# A Minibinder for a Blue Copper Domain

An arginine sits on a strand near the end of this target, a blue (type 1) copper domain-containing protein from Chloroflexota. It offers a binder a positive charge, a long aliphatic stem and a backbone available for strand pairing. The starting design, an 82-residue minibinder, meets all three.

Target: MKAGERVRIELHNGDGVTHDLALPGLGRQTPLVMGKESVTALTFTAEASGVYTYLCSVSGHRQAGMEGRLLVTP

Starting design: LREYIRLLEAVARSEGWEVVRARIEEDDGEPVAVVVRARRLDPATGRYRILNVVEQLSSPRPFTVPFAAGDSWQPIRATNLN

The two are predicted to dock like this:
């Protein structure tokens, strides 16, 4: 994705465990999603190019592998 | 697309992760994302942590990224709205 583009991200709950999706560098976070097959989402625009973290904010989940990086190009 | 792979690999390595693999995600034969998977040994547990580094290609087509806790899979679907 390029800086200035508007992006929708959906989180699909596949296991029925409580999760969310947070983008701390952009100050964005979904509501909690608790039911199996439930969906939550957020929309964002990253005005600055760079590398942004995404993670689950539920305690212990980031350490268990619920983290990544999104590249935003100029 | 190889240039994106190299860039995402560099991002992972710059944070101290070991690259495991790179792949191009496709939807109906069309590339929609580039994903680099990396790992880091967690000394507290003796297990590897996984990191995915993602370039969403500027496309209205959705893509899916692993967002997993252990064996649990939580697809993230991203769509460019421009």

That arginine is the target's R69. The binder's strand 3 pairs with the backbone around it, and helix 1 lies alongside. Strand 5 pairs with the target's R8, E10 and H12, while the loop before it sets the binder's F67 among mostly hydrophobic target residues. Every structure here is computed, and every verdict on binding derives from those models, not from measurement. Each trial makes one mutation in the best design so far.

## The flanks of the paired strands

In trial 1, the binder bearing R49I is predicted to hold the target far less well than the starting design. The binder's R49, on strand 3, forms a salt bridge with the target's E67, although it also lies near the like-charged R62. With isoleucine there, the model cannot place the binder reliably. The salt bridge probably outweighs any repulsion, and R49 stays.

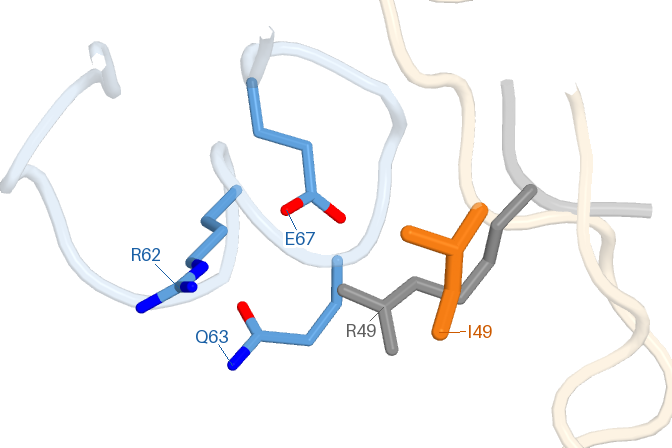
R49I, with the variant laid onto the earlier pose, near the target's R62, Q63 and E67; in close-ups the old side chain is gray, the new one orange and the target's residues blue. Each close-up shows one of several predicted models, with close polar atoms joined by dashes; some don't hold up in repeat predictions, and the text doesn't count them.

Trial 2 changes helix 1 by L7V, with no net effect on predicted binding. Leucine rests against the target's L71, which the shorter valine only grazes. The binder's L8 also covers L71, which may make the loss affordable. A tie does not displace the best design so far, so L7 stays.

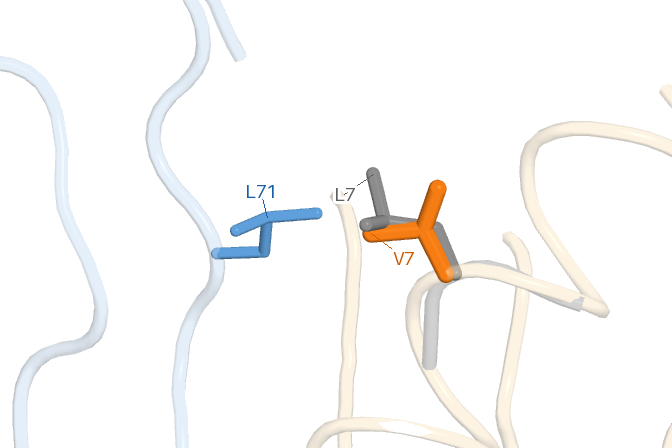
L7V beside the target's L71.

N80I, in trial 3, seems not to matter for predicted binding. This asparagine on strand 5 lies against the target's E5 and hydrogen-bonds to it. Isoleucine keeps the contact but cannot form the bond, at no apparent cost in this design. It is not adopted.

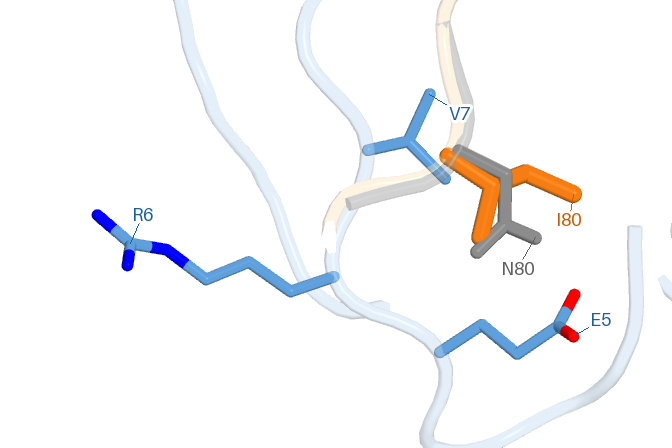
N80I with the target's E5, R6 and V7.

If the binder acquires E15N, as in trial 4, the complex is expected to be far less stable. From helix 1, the binder's E15 leans on the target's R69 and forms a salt bridge with it. Asparagine is shorter and uncharged, and the variant has no dependable docked position. The charge pair appears important, and E15 is retained.

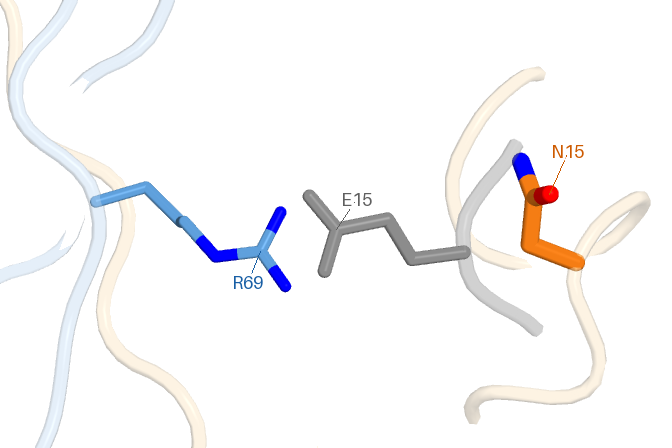
E15N opposite the target's R69.

## The loop and the start of strand 5

Mutant A68G, in trial 5, preserves predicted binding. The alanine in the binder's loop only brushes the target's A64, G65 and M66, whereas glycine forms a backbone hydrogen bond with G65. The extra flexibility of glycine may offset that gain. Alanine remains.

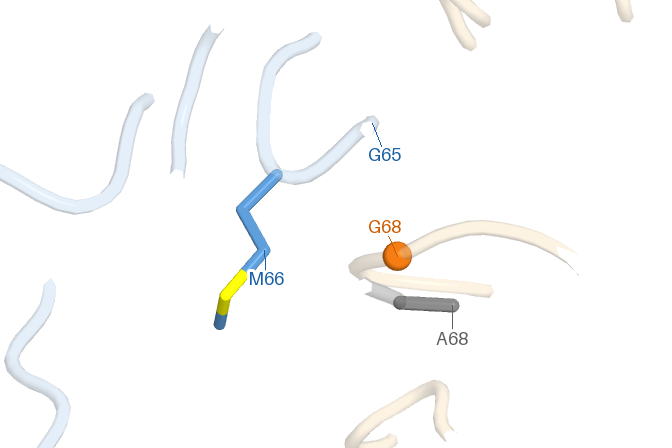
A68G near the target's G65 and M66.

F67N, in trial 6, is likely a large setback for binding. The binder's phenylalanine nestles among the target's L11, L21, Y54, L55, C56 and M66. A small polar amide is a poor substitute for an aromatic ring in such surroundings, and the model no longer settles on a complex. The mutation is dropped.

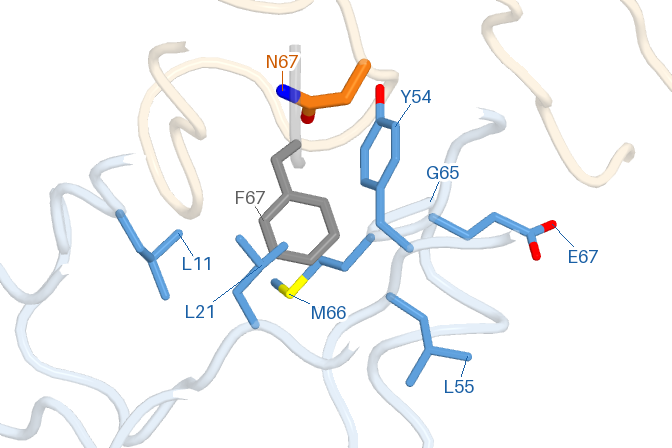
F67N among the target's L11, L21, Y54, L55, G65, M66 and E67.

In trial 7, the binder bearing F67E is predicted to attach far more weakly than the best design so far. Again the ring is gone and the binder's placement becomes uncertain. Glutamate is longer than asparagine, but burying its charge among nonpolar side chains would be costly. F67 stays.

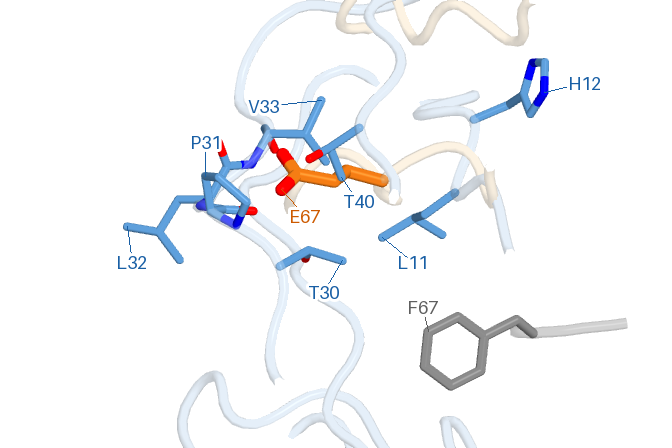
F67E, with the variant laid onto the earlier pose and the target's L11, H12, T30, P31, L32, V33 and T40 drawn.

Trial 8 introduces I76F on strand 5 and leaves computed binding essentially unchanged. Isoleucine touches the target's I9, L21 and Y54, while phenylalanine keeps only I9. The position seems to accept another hydrophobic shape without profiting from the extra bulk, and isoleucine is kept.

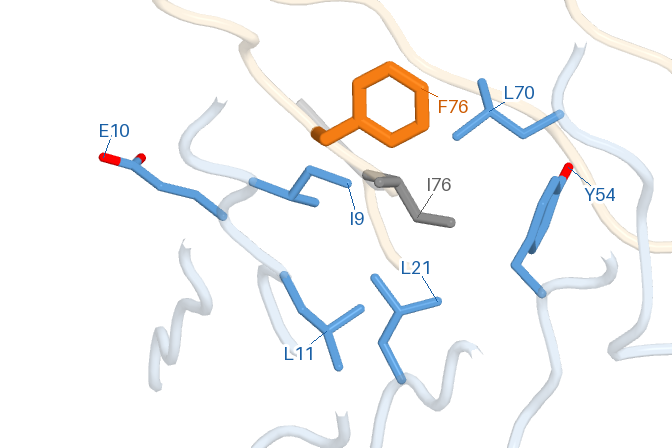
I76F with the target's I9, E10, L11, L21, Y54 and L70.

P75E, in trial 9, appears to help binding in the model. Proline on strand 5 lies against the target's H12 and shares a backbone hydrogen bond with it. Glutamate keeps the bond and gives up the packing. Elsewhere, the binder's Q74 gains a hydrogen bond to the target's H19 but loses contact with M66, and the binder's R49 gains a bond to the backbone of the target's R62. Proline fits poorly in most strands, so removing it may let this one settle. P75E is carried forward.

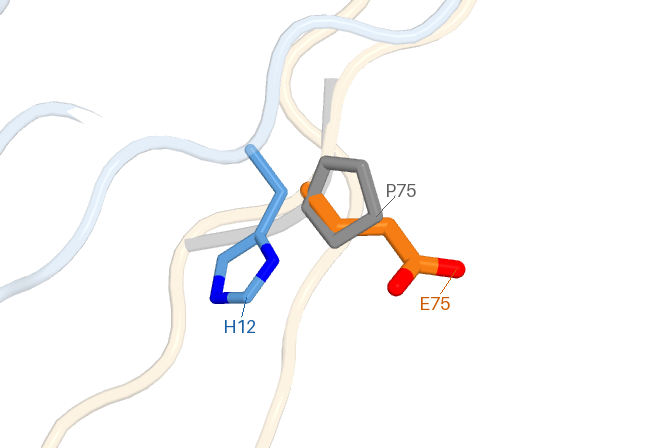
P75E beside the target's H12.

## Around R69 and the hydrophobic patch

With E15R, in trial 10, the complex is expected to be much less stable. The salt bridge partner of the target's R69 becomes another positive charge, and no trustworthy pose emerges. Since neutral asparagine also fares badly, the loss of the acid may be explanation enough, even without repulsion. E15 stays.

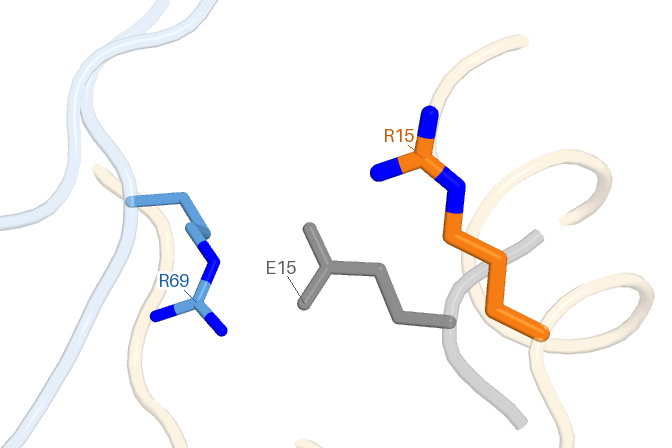
E15R, with the variant laid onto the earlier pose, opposite the target's R69.

Mutant V53I, in trial 11, shows diminished predicted binding. Both valine and isoleucine at this strand 3 position lie against the target's R69, so the contacts do not explain the decline. There may be little room for an added carbon. Valine is retained.

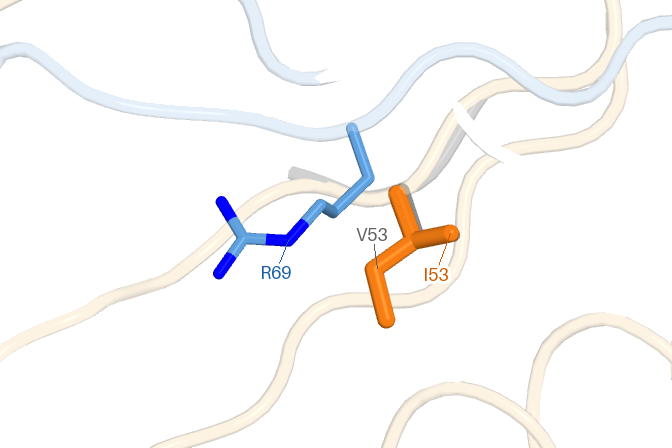
V53I against the target's R69.

F67R, in trial 12, is likely a setback, though a smaller one than the earlier mutations at this position. Arginine makes no lasting contact with the target, abandoning the patch around L11, L21, Y54 and M66 that the ring occupies. All three polar replacements are predicted to weaken binding, which suggests that this patch needs a hydrophobic partner. F67 is kept.

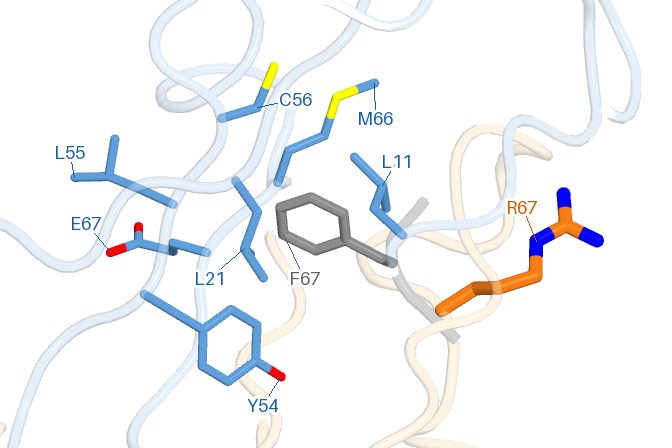
F67R with the target's L11, L21, Y54, L55, C56, M66 and E67.

## Side chains along the two strands

In trial 13, the binder bearing A78M is predicted to grip the target better than the best design so far. Alanine on strand 5 scarcely reaches the target's V7, R8 and I9. Methionine extends far enough to pack against I9, and the binder's neighboring R77 gains contact with the target's E10. A long, flexible, nonpolar side chain probably fills space that alanine leaves empty. A78M joins P75E.

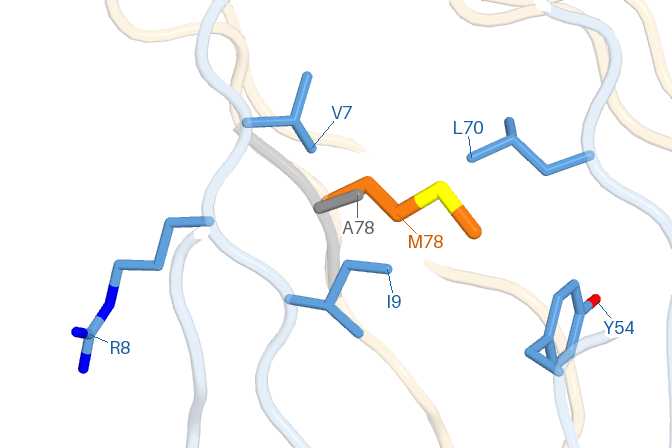
A78M with the target's V7, R8, I9, Y54 and L70.

Trial 14 changes the binder's strand 3 by V54Y, and a severe impairment of predicted binding follows. Valine sits against the target's L70. Tyrosine keeps the backbone hydrogen bonds to the target's R69 and L71, but trades L70 for the target's own Y54. The binder's loop also shifts, with A69 leaving the target's A64 and G65 for M66. The ring is probably too bulky for this spot, and valine stays.

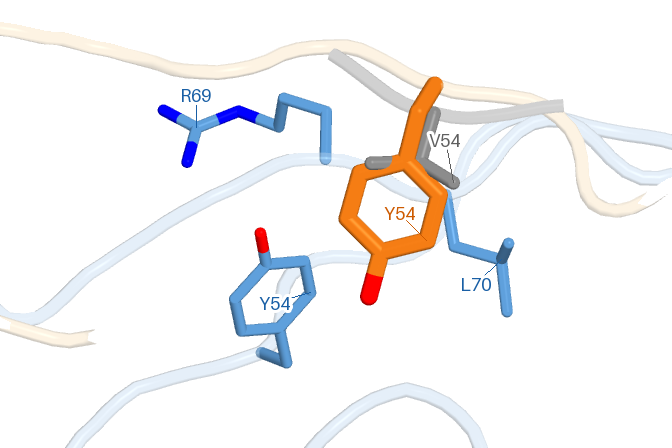
The binder's V54Y with the target's Y54, R69 and L70.

## The loop and the binder's tail

A68R, in trial 15, seems to make no difference to modelled binding. Like alanine, arginine merely skims the target around G65 and M66. With glycine also tolerated, this loop side chain appears to contribute little. The mutation is not kept.

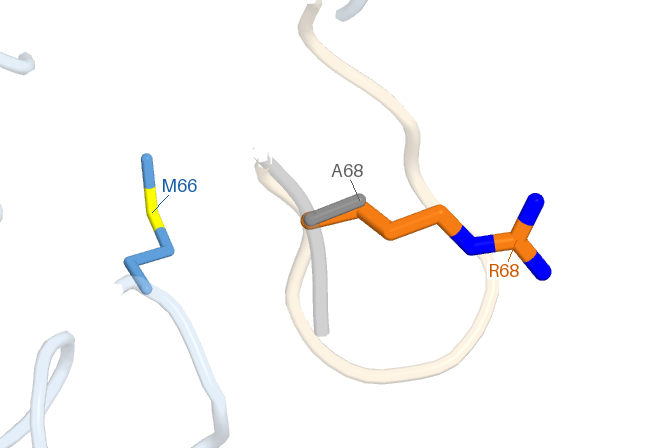
A68R near the target's M66.

If the binder now acquires N80I, in trial 16, the complex is expected to be far less stable. Asparagine here hydrogen-bonds to the target's E5 and touches V7, whereas isoleucine lies against M1 and E5. The binder's M78 also loses the target's I9, and its V54 loses L70. The same hydrogen bond is lost harmlessly in trial 3, before P75E and A78M, so the disturbed packing is a likelier cause. A mutation that is neutral in one design need not be neutral in another. N80 stays.

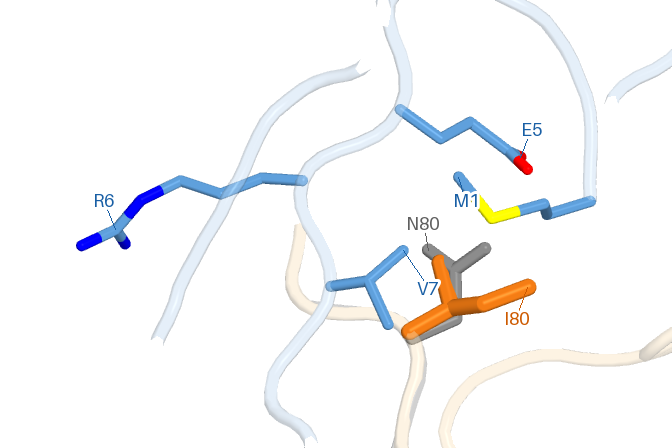
N80I with the target's M1, E5, R6 and V7.

Mutant Q74H, in trial 17, retains predicted binding. Glutamine in the binder's loop hydrogen-bonds to the target's D15 and H19 and to the backbone of G14 and D15, while touching L11, H19 and M66. Histidine reproduces much of this network, including the bonds to G14, D15 and H19, which may explain the tie. It is not adopted.

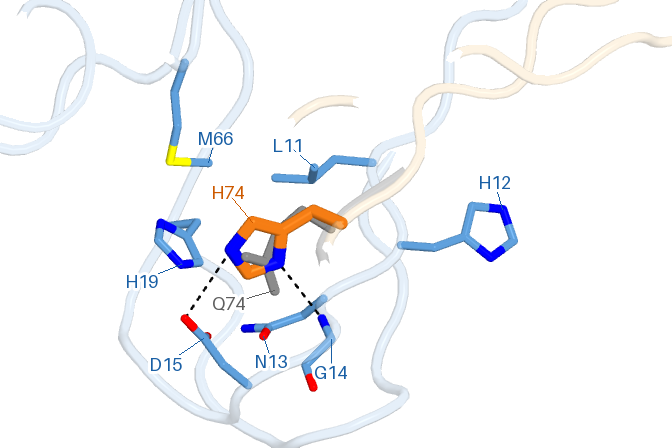
Q74H with the target's L11, H12, N13, G14, D15, H19 and M66.

Q74T, in trial 18, is likely an improvement in binding. Threonine keeps only the hydrogen bond to the backbone of the target's G14, while the binder's S72 gains packing against the target's D15. The contacts alone do not account for the gain. Perhaps a compact side chain costs less to fix in place than glutamine or histidine, or suits the entry into strand 5. Q74T is carried forward.

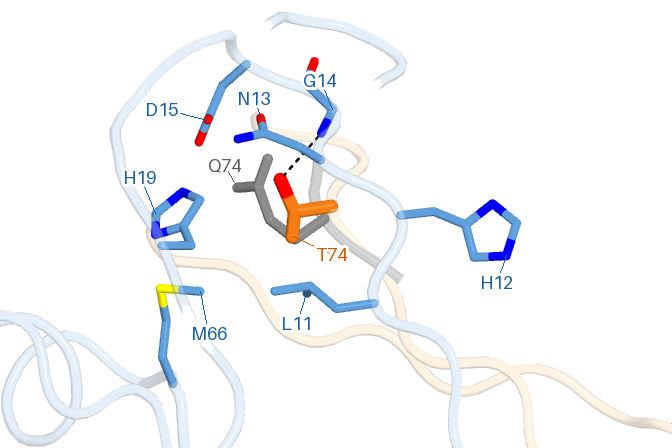
Q74T with the target's L11, H12, N13, G14, D15, H19 and M66.

In trial 19, the binder bearing L81V is predicted to hold the target about as well as the best design so far. Both residues in the binder's tail touch the target's R6 and form a backbone hydrogen bond with it. Valine exchanges contact with R8 for V7, apparently an even trade, and leucine stays.

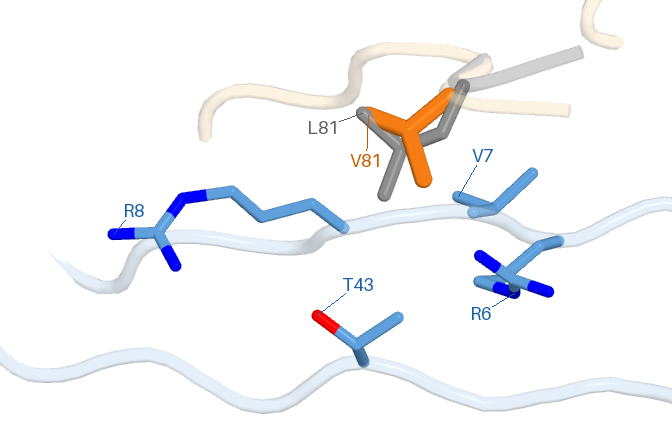
L81V with the target's R6, V7, R8 and T43.

## What the target wants from a binder

The best design overall carries Q74T, P75E and A78M. Its modelled interface is confident, and it is predicted to bind far better than the starting design.

Final design: LREYIRLLEAVARSEGWEVVRARIEEDDGEPVAVVVRARRLDPATGRYRILNVVEQLSSPRPFTVPFAAGDSWTEIRMTNLN

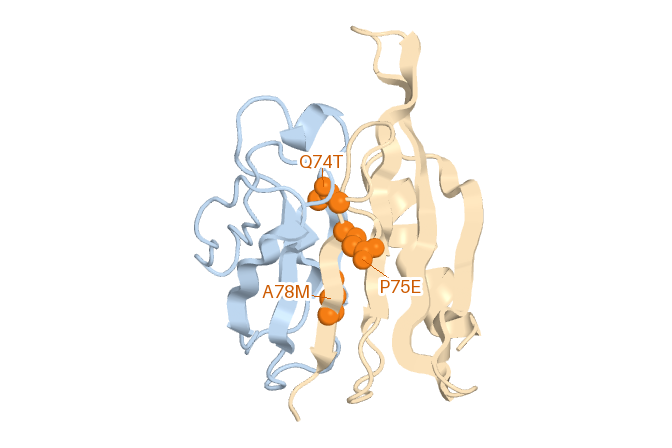
The whole final complex, with the target pale blue, the binder pale orange and the side chains that differ from the start shown as orange spheres.

The predictions favor a binder that pairs its backbone with the target in two places, along R69 to L71 and along R6 to H12. They favor an acid at binder position 15 for the target's R69, arginine at 49 for the target's E67, and phenylalanine at 67 for the patch around the target's L21, Y54 and M66. Removing either charge, or putting a polar residue in place of that ring, is predicted to be costly.

Size matters differently on the binder's two strands. On strand 3, the models prefer valine at 53 and 54 to the larger residues tried. On strand 5, they reward methionine at 78, which reaches the target's I9 and Y54 in the final design, and accept isoleucine or phenylalanine at 76. They also favor threonine at 74, glutamate over proline at 75 and, in the improved design, asparagine over isoleucine at 80. Binder positions 7, 68 and 81 tolerate the changes tried. Added bulk is best directed at unfilled hydrophobic surface, and more contacts alone do not guarantee stronger predicted binding.